The starting design is a 64-residue helical minibinder set against a patch of helix, strand and loop on ribonuclease H from Penaeus. Every structure and outcome described here is a computed prediction, and none has been measured.

Target: MPFYAVARGHSPGVYTSWPDAQAQINGYTAARYKKFDTKDEAEEFVKENALKASGRPPREKASGDSQVDDEGYLVVYSVGVCEFHGKSGQKSGCGVFFAEDHERNVSVPLKGKASNNAADIQAATHALITAKAAGYDKVAVHTDSQFMINCMTSWLKNWKKKDWKKSDGESVKNKEELIELDKATEGLAVKWIHVKAKSGIVGNDEARKLAKVGAKQYEADA

Starting binder: LNLSDARPLTLVELYAFTEAVAAEARRRGLGAEALREFEAVVRRDYPAGYVRHHRRVFLRLLRR

Here is the predicted structure of the unmutated complex.
């Protein structure tokens, strides 16, 4: 079993998966890392190269290698996918990326009728509930779903005032998913950050991979 | 939570249920039996992929 020691990176430490280690090296100037056959060697490498002493104990809530932005918001990526849309055998899934191989990452099939919008909304619901359970109170949800961002930042207030009805008396599209997402935001400060799909943003790409794995387990019936 | 009800758990309720059952199992020192019963509830309402995911969540919470 290989051990990847990151002595200089976003979060120095020992990783047992290359993608976890790579996340700490990507975009970090003068990153320093090395692969070892044993954990003890990897830990020694990190210690020997540590010019950066962390004198601050991490908050108990911040376990693992999750990222926090400059305003104290937990950085999370959520993606929904819908494969073979409109065809027999269509599959839909949700992915949430906190960090590589992080225990809080989510990879599940969509619950309900397959659609891209439903998958995006459910993925964000998973992200927020998971972050809240981990003790975070400020979460930055990164998503490539402009539809969901518009729902949550522009339209939600008015729909709640009107009991989730449009002016013509019809129910709001994705009402049930949006009600659950709104419940998931309770007690949190939430930022909605748009990321462009397929633009090399690692966290979004990793969330999409998780969503595709989850989609393989999709069950279409009610 | 009345498990004999026909109404499926919502996502928010599923996570709350997972946390509640794990906390009770930890307090009472229960493991394998609690996990089996927990998984049966998840399978009632959710696709198999949720069983795998929520098993991980349950076991993590049980270790706390």
């Amino acid at each position: 079993m290989p051990f990847y020691a990151v002595a200089r990176g976003h979060s120095p430490g020992v990783y047992t998966s290359w993608p976890d280690a790579q996340a700490q090296i990507n975009g970090y100037t003068a990153a320093r890392y090395k692969k070892f056959d044993t954990k003890d060697e990897a830990e020694e490498f990190v210690k020997e190269n540590a010019l950066k002493a962390s004198g601050r104990p991490p908050r108990e809530k911040a376990s693992g290698d999750s990222q926090v932005d400059d305003e104290g918001y937990l950085v999370v990526y959520s993606v929904g996918v819908c494969e073979f849309h409109g065809k027999s055998g269509q599959k839909s899934g949700c992915g949430v990326f906190f960090a590589e191989d992080h225990e809080r990452n989510v990879s599940v099939p969509l619950k309900g009728k397959a659609s891209n919008n439903a998958a995006d909304i459910q993925a964000a619901t998973h992200a927020l509930i998971t972050a809240k359970a981990a003790g975070y109170d400020k979460v930055a949800v990164h998503t490539d779903s402009q539809f969901m961002i518009n729902c949550m930042t522009s339209w939600l207030k008015n729909w709640k005032k009107k009991d989730w009805k449009k002016s013509d008396g019809e129910s709001v599209k994705n009402k049930e998913e949006l009600i659950e997402l709104d419940k998931a935001t309770e007690g949190l400060a939430v930022k909605w950050i748009h990321v462009k799909a397929k633009s090399g943003i690692v966290g979004n790409d990793e969330a999409r991979k998780l969503a595709k794995v989850g989609a393989k387990q999709y069950e279409a019936d009610a | 939570l009345n498990l004999s009800d026909a109404r499926p758990l919502t996502l928010v309720e599923l996570y709350a249920f997972t946390e509640a059952v794990a906390a009770e199992a930890r307090r009472r020192g229960l493991g394998a039996e609690a996990l089996r019963e927990f998984e049966a509830v998840v399978r009632r309402d959710y696709p198999a992929g949720y069983v795998r995911h929520h098993r991980r969540v349950f076991l993590r919470l049980l270790r706390r």

The binder's first helix lays Leu11, Val12 and Tyr15 against a helical surface that includes target His126 and Ile129, while the preceding Thr10 reaches target Glu180. Along the third helix, Tyr50 and His53 cover the target strand around Val108, and Arg56, Arg60 and Arg63 gather at target Glu103.

Trial 1, Y50M in the third helix, is predicted to boost binding. Tyrosine rests against target Val108, Pro109 and His126, hydrogen bonding to His126 and the Pro109 backbone. Methionine keeps only the packing with Val108 and His126, so a flexible nonpolar chain may fit well enough to outweigh the lost bonds. This variant becomes the working design.

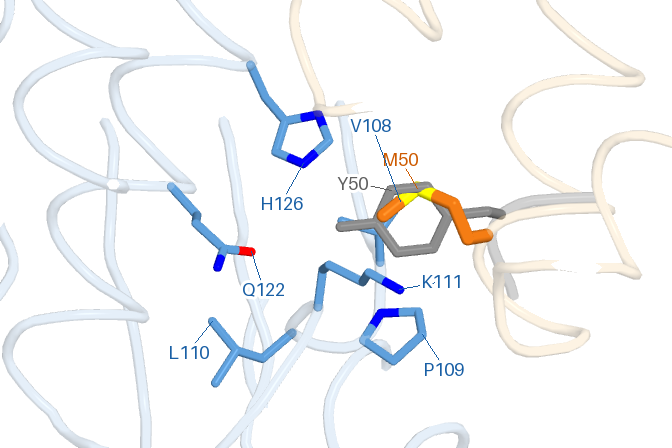
Y50M, with the old side chain in gray, the new one in orange and target residues, including Val108, Pro109 and His126, in blue. Each close-up shows one of several predicted models, with close polar atoms joined by dashes; only those that persist from model to model count as bonds in the text.

Trial 2, Y15W in the first helix, is far inferior by the score. Tyrosine hydrogen bonds to target His126 and lies against it and Ile129. Tryptophan touches Ile129 and Thr130 but leaves His126, suggesting that a larger ring cannot make up for the missing hydroxyl. Tyr15 stays.

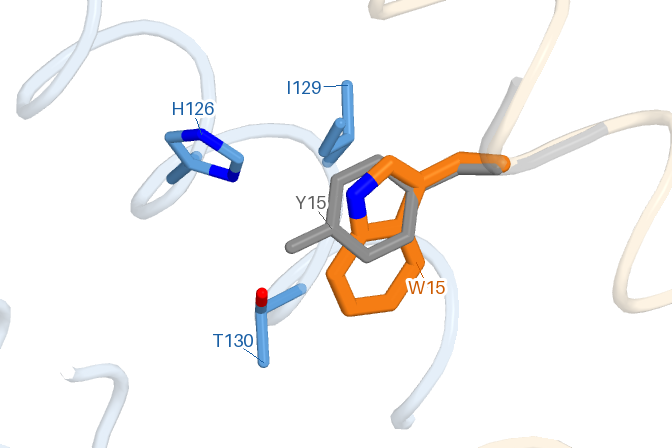
Y15W beside target His126, Ile129 and Thr130, with the old binder laid onto the new pose.

Trial 3, E19R farther along that helix, is predicted to diminish binding and is dropped. Glutamate only grazes target Ala133, whereas arginine settles against it. The closer contact does not explain the loss, though reversing the charge may play a part.

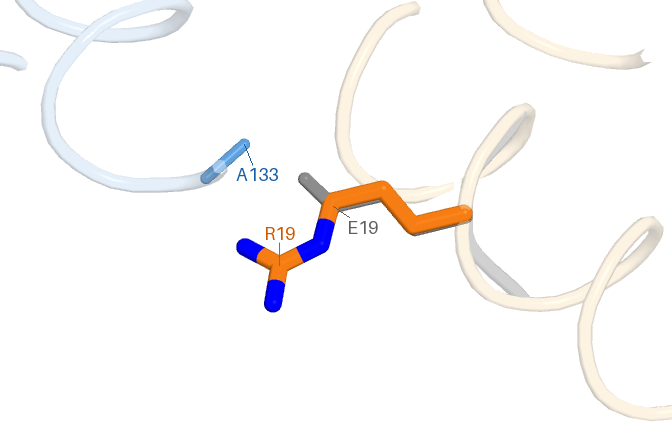
E19R near target Ala133, with the old binder overlaid on the new pose.

Trial 4, T10R in the loop before the first helix, is far inferior to the working design by the score. Threonine nestles against target Glu180 and hydrogen bonds to it, but with arginine the binder has no reliable placement. Although arginine can pair with glutamate, this site probably needs a short side chain. Thr10 is retained.

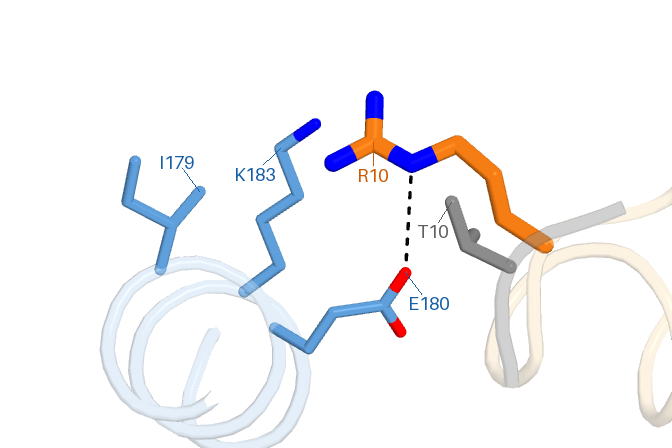
T10R with target Ile179, Glu180 and Lys183.

Trial 5, V12K in the first helix, is predicted to diminish binding sharply. Valine contacts target Ile129 and Glu180, and its backbone hydrogen bonds to Glu180. The lysine variant's position is uncertain, perhaps because a long, charged chain fits poorly where the proteins approach so closely. Val12 remains.

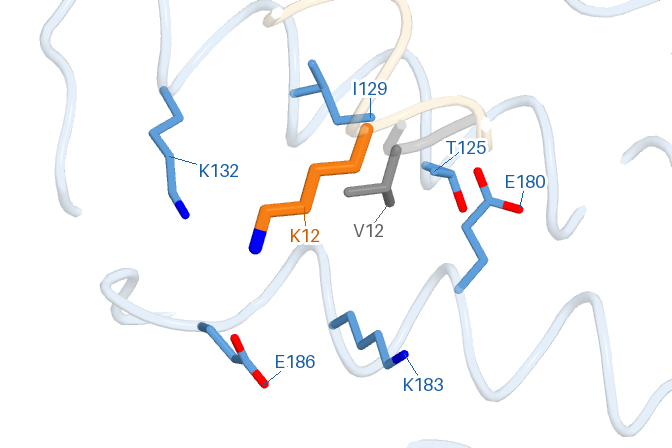
V12K among target residues including Thr125, Ile129 and Glu180.

Trial 6, M50I, comes out about level by the score. Isoleucine keeps target Val108 and trades His126 for Pro109 and Lys111, while the backbone of binder Ala48 gains a hydrogen bond to target Glu219. The site seems to accept either nonpolar shape, and the working design keeps methionine.

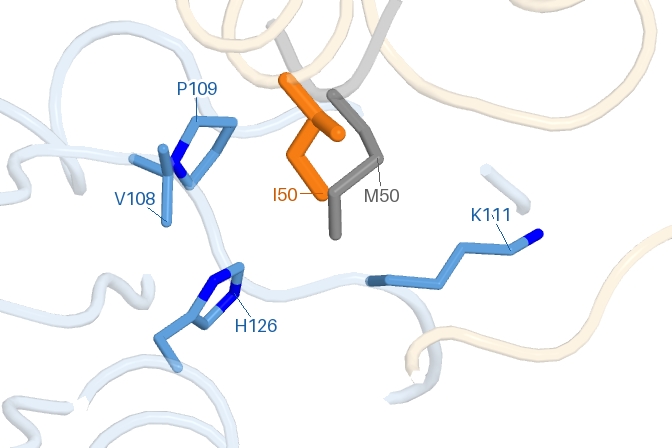
M50I with target Val108, Pro109, Lys111 and His126.

Trial 7, A48P at the start of the third helix, leaves predicted binding essentially unchanged. Alanine has no lasting target contact, and proline only brushes target Gln217 and Glu219. Elsewhere, binder Arg60 comes near the similarly charged target Arg104. Proline is often tolerated in a helix's first turn, which may explain the tie. It is not adopted.

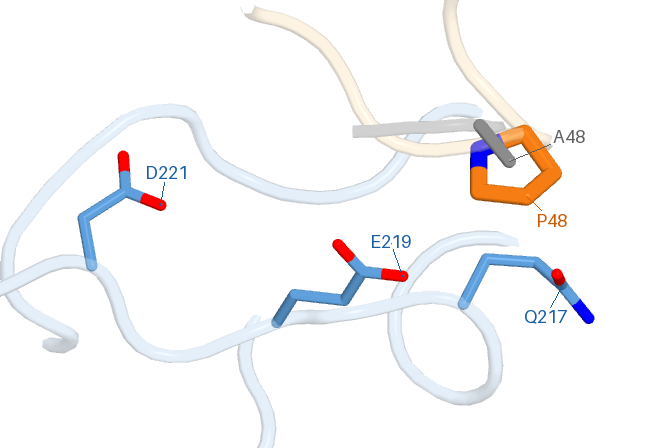
A48P near target Gln217, Glu219 and Asp221.

Trial 8, L11R in the first helix, is far inferior by the score and is discarded. Leucine sits against target Gln122, Thr125 and His126, while the arginine variant finds no convincing arrangement on the target. Burying a charge in this snug site is a likely cost.

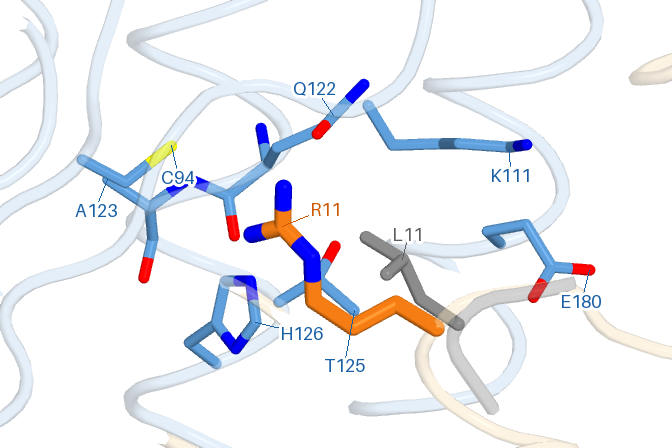
L11R laid onto the earlier design's pose, with target residues including Gln122, Thr125 and His126.

Trial 9, P47R in the loop before the third helix, is predicted to diminish binding greatly. Proline leans on target Pro109, and with arginine the complex cannot be modelled with confidence. The rigid ring may both supply packing and shape the loop, and it stays in place.

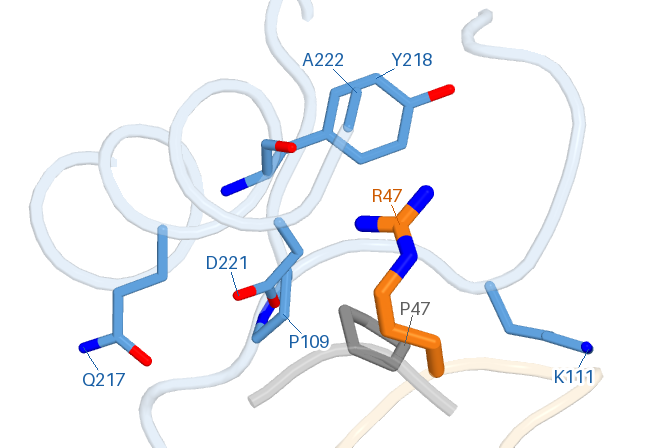
P47R superimposed on the earlier design's pose, near target Pro109, Lys111 and Asp221.

Trial 10, L9E in the loop before the first helix, is superior by the score. Leucine makes no consistent target contact, whereas the glutamate residue forms a backbone hydrogen bond with target Lys111. That lysine also gains packing from binder Leu11 and loses its bond to the backbone of binder Asp45. The gain may reflect this rearrangement, or an acid suiting an exposed spot near a positive charge. L9E joins Y50M in the working design.

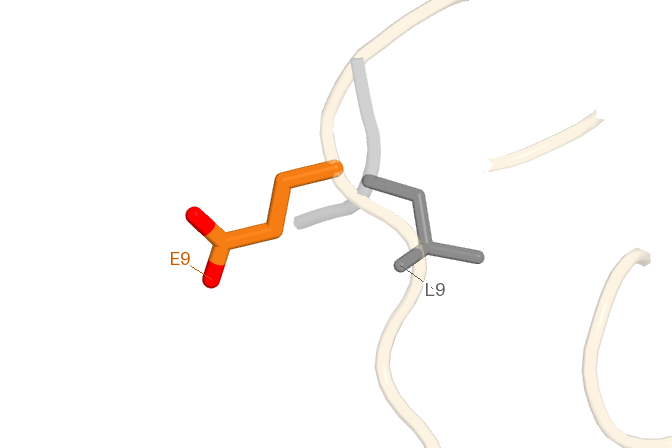
L9E, with no target residue close enough to be drawn.

Trial 11, R60W in the third helix, is predicted to diminish binding. Arginine lies against target Glu103 and hydrogen bonds to its backbone, despite the nearby positive charge of target Arg104. Tryptophan spreads across Glu103, Arg104, Thr130, Ala133 and Ala134 but loses the bond. The polar interaction appears to be worth more than broad packing, and Arg60 is kept.

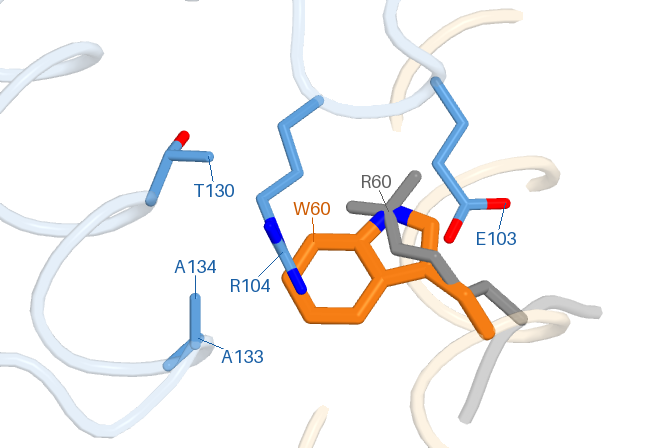
R60W with target Glu103, Arg104, Thr130, Ala133 and Ala134.

Trial 12, H53F in the third helix, is far inferior by the score and is set aside. Both rings cover target Val106 and Val108. Elsewhere, binder Leu11 loses target Lys111, and binder Arg60 moves away from target Arg104. These shifts hardly explain so large a drop, so histidine's smaller size or polarity may matter.

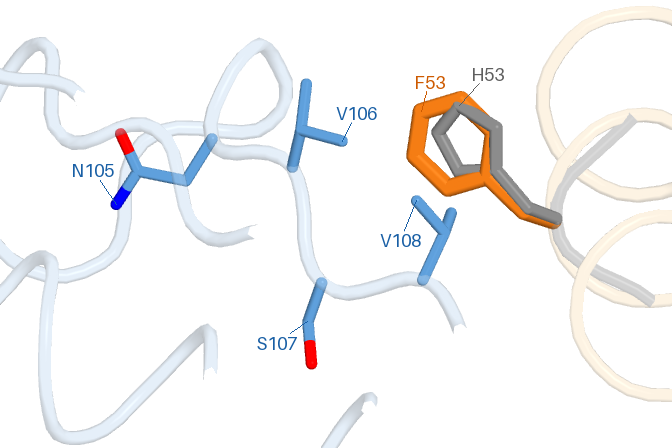
H53F beside target Asn105 through Val108, with the old binder laid onto the new pose.

Trial 13, L11Y, is predicted to diminish binding severely. Leucine now fits among target Lys111, Gln122, Thr125 and His126, and tyrosine leaves the binder without a dependable position. Together with the arginine result, this suggests a site that rejects larger, more polar side chains. Leucine stays.

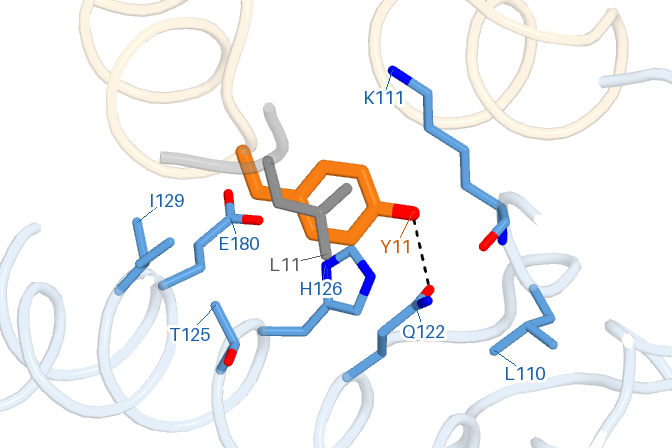
L11Y amid target residues including Lys111, Gln122, Thr125 and His126.

Trial 14, L61E in the third helix, is predicted to boost binding. Neither residue holds a contact with the target, although neighboring binder Arg60 now rests against target Arg104. Any effect is probably indirect: glutamate may suit an exposed helix rich in arginine better than leucine does. The mutation enters the working design.

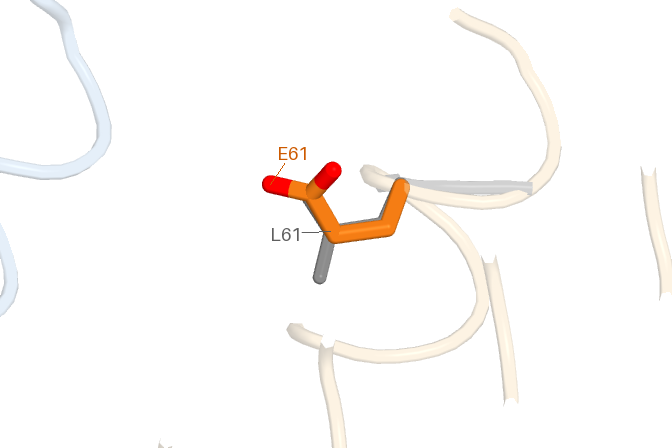
L61E, with no target residue near enough to appear.

Trial 15, H53F on this updated working design, is again far inferior by the score. Packing with target Val106 and Val108 persists, and binder Leu11 again loses target Lys111. Binder Asp45 regains its backbone bond to that lysine, and binder Pro47 adds contacts with target Glu219 and Ala222. The cause remains unclear, but the repeat supports a preference for histidine over phenylalanine, and His53 is retained.

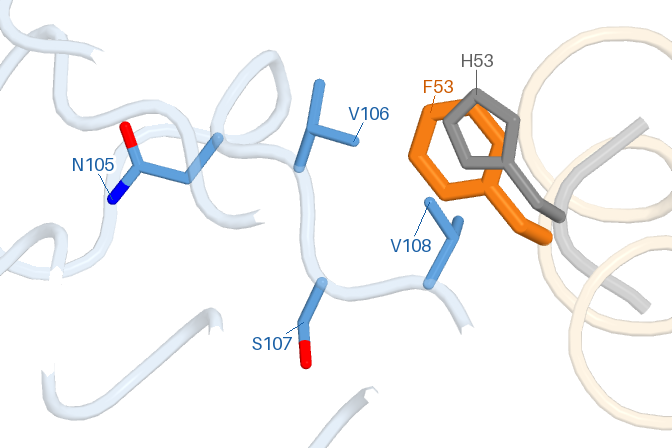
H53F with target Asn105, Val106, Ser107 and Val108.

Trial 16, L11I, is roughly even with the working design by the score. Isoleucine preserves contact with target Gln122, Thr125 and His126 but not Lys111. Binder Pro47 picks up target Glu219, and binder Arg60 loses its packing against target Glu103. Similar size and nonpolar character seem sufficient here, and leucine is carried forward.

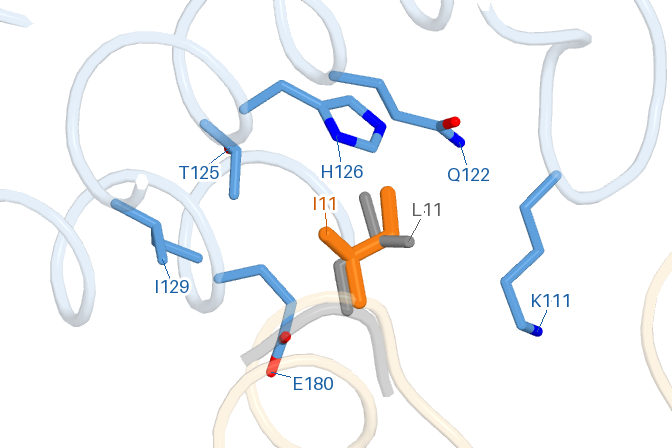
L11I with target residues including Lys111, Gln122, Thr125 and His126.

The best design overall is L9E+Y50M+L61E, which is far superior to the start by the score and has a confidently predicted interface.

Final binder: LNLSDARPETLVELYAFTEAVAAEARRRGLGAEALREFEAVVRRDYPAGMVRHHRRVFLRELRR

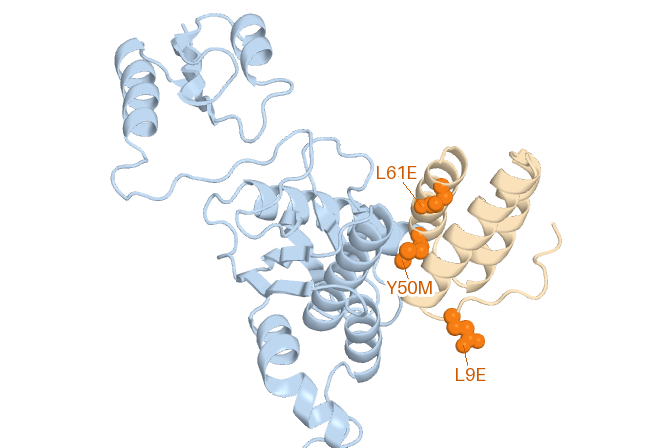
The whole final complex, with the target in pale blue, the binder in pale orange and the side chains changed by L9E+Y50M+L61E as orange spheres.

Against this target, the predictions favor a close fit around the beginning of the binder's first helix. That means a short hydrogen bonding residue at position 10 and a compact nonpolar one at 12, both facing target Glu180, leucine or isoleucine at 11, and tyrosine at 15 to bond with target His126. Along the target strand, they favor binder Pro47, methionine or isoleucine at 50, and histidine at 53. Binder arginines at 56, 60 and 63 engage target Glu103, although only position 60 is tested. At the peripheral binder positions 9 and 61, glutamate is preferred to leucine.

The predictions argue against long, positively charged side chains at binder positions 10, 11, 12, 19 and 47, and against tyrosine at 11, tryptophan at 15 or 60, and phenylalanine at 53. Matching the size and polarity of each site appears to count for more than touching additional target surface.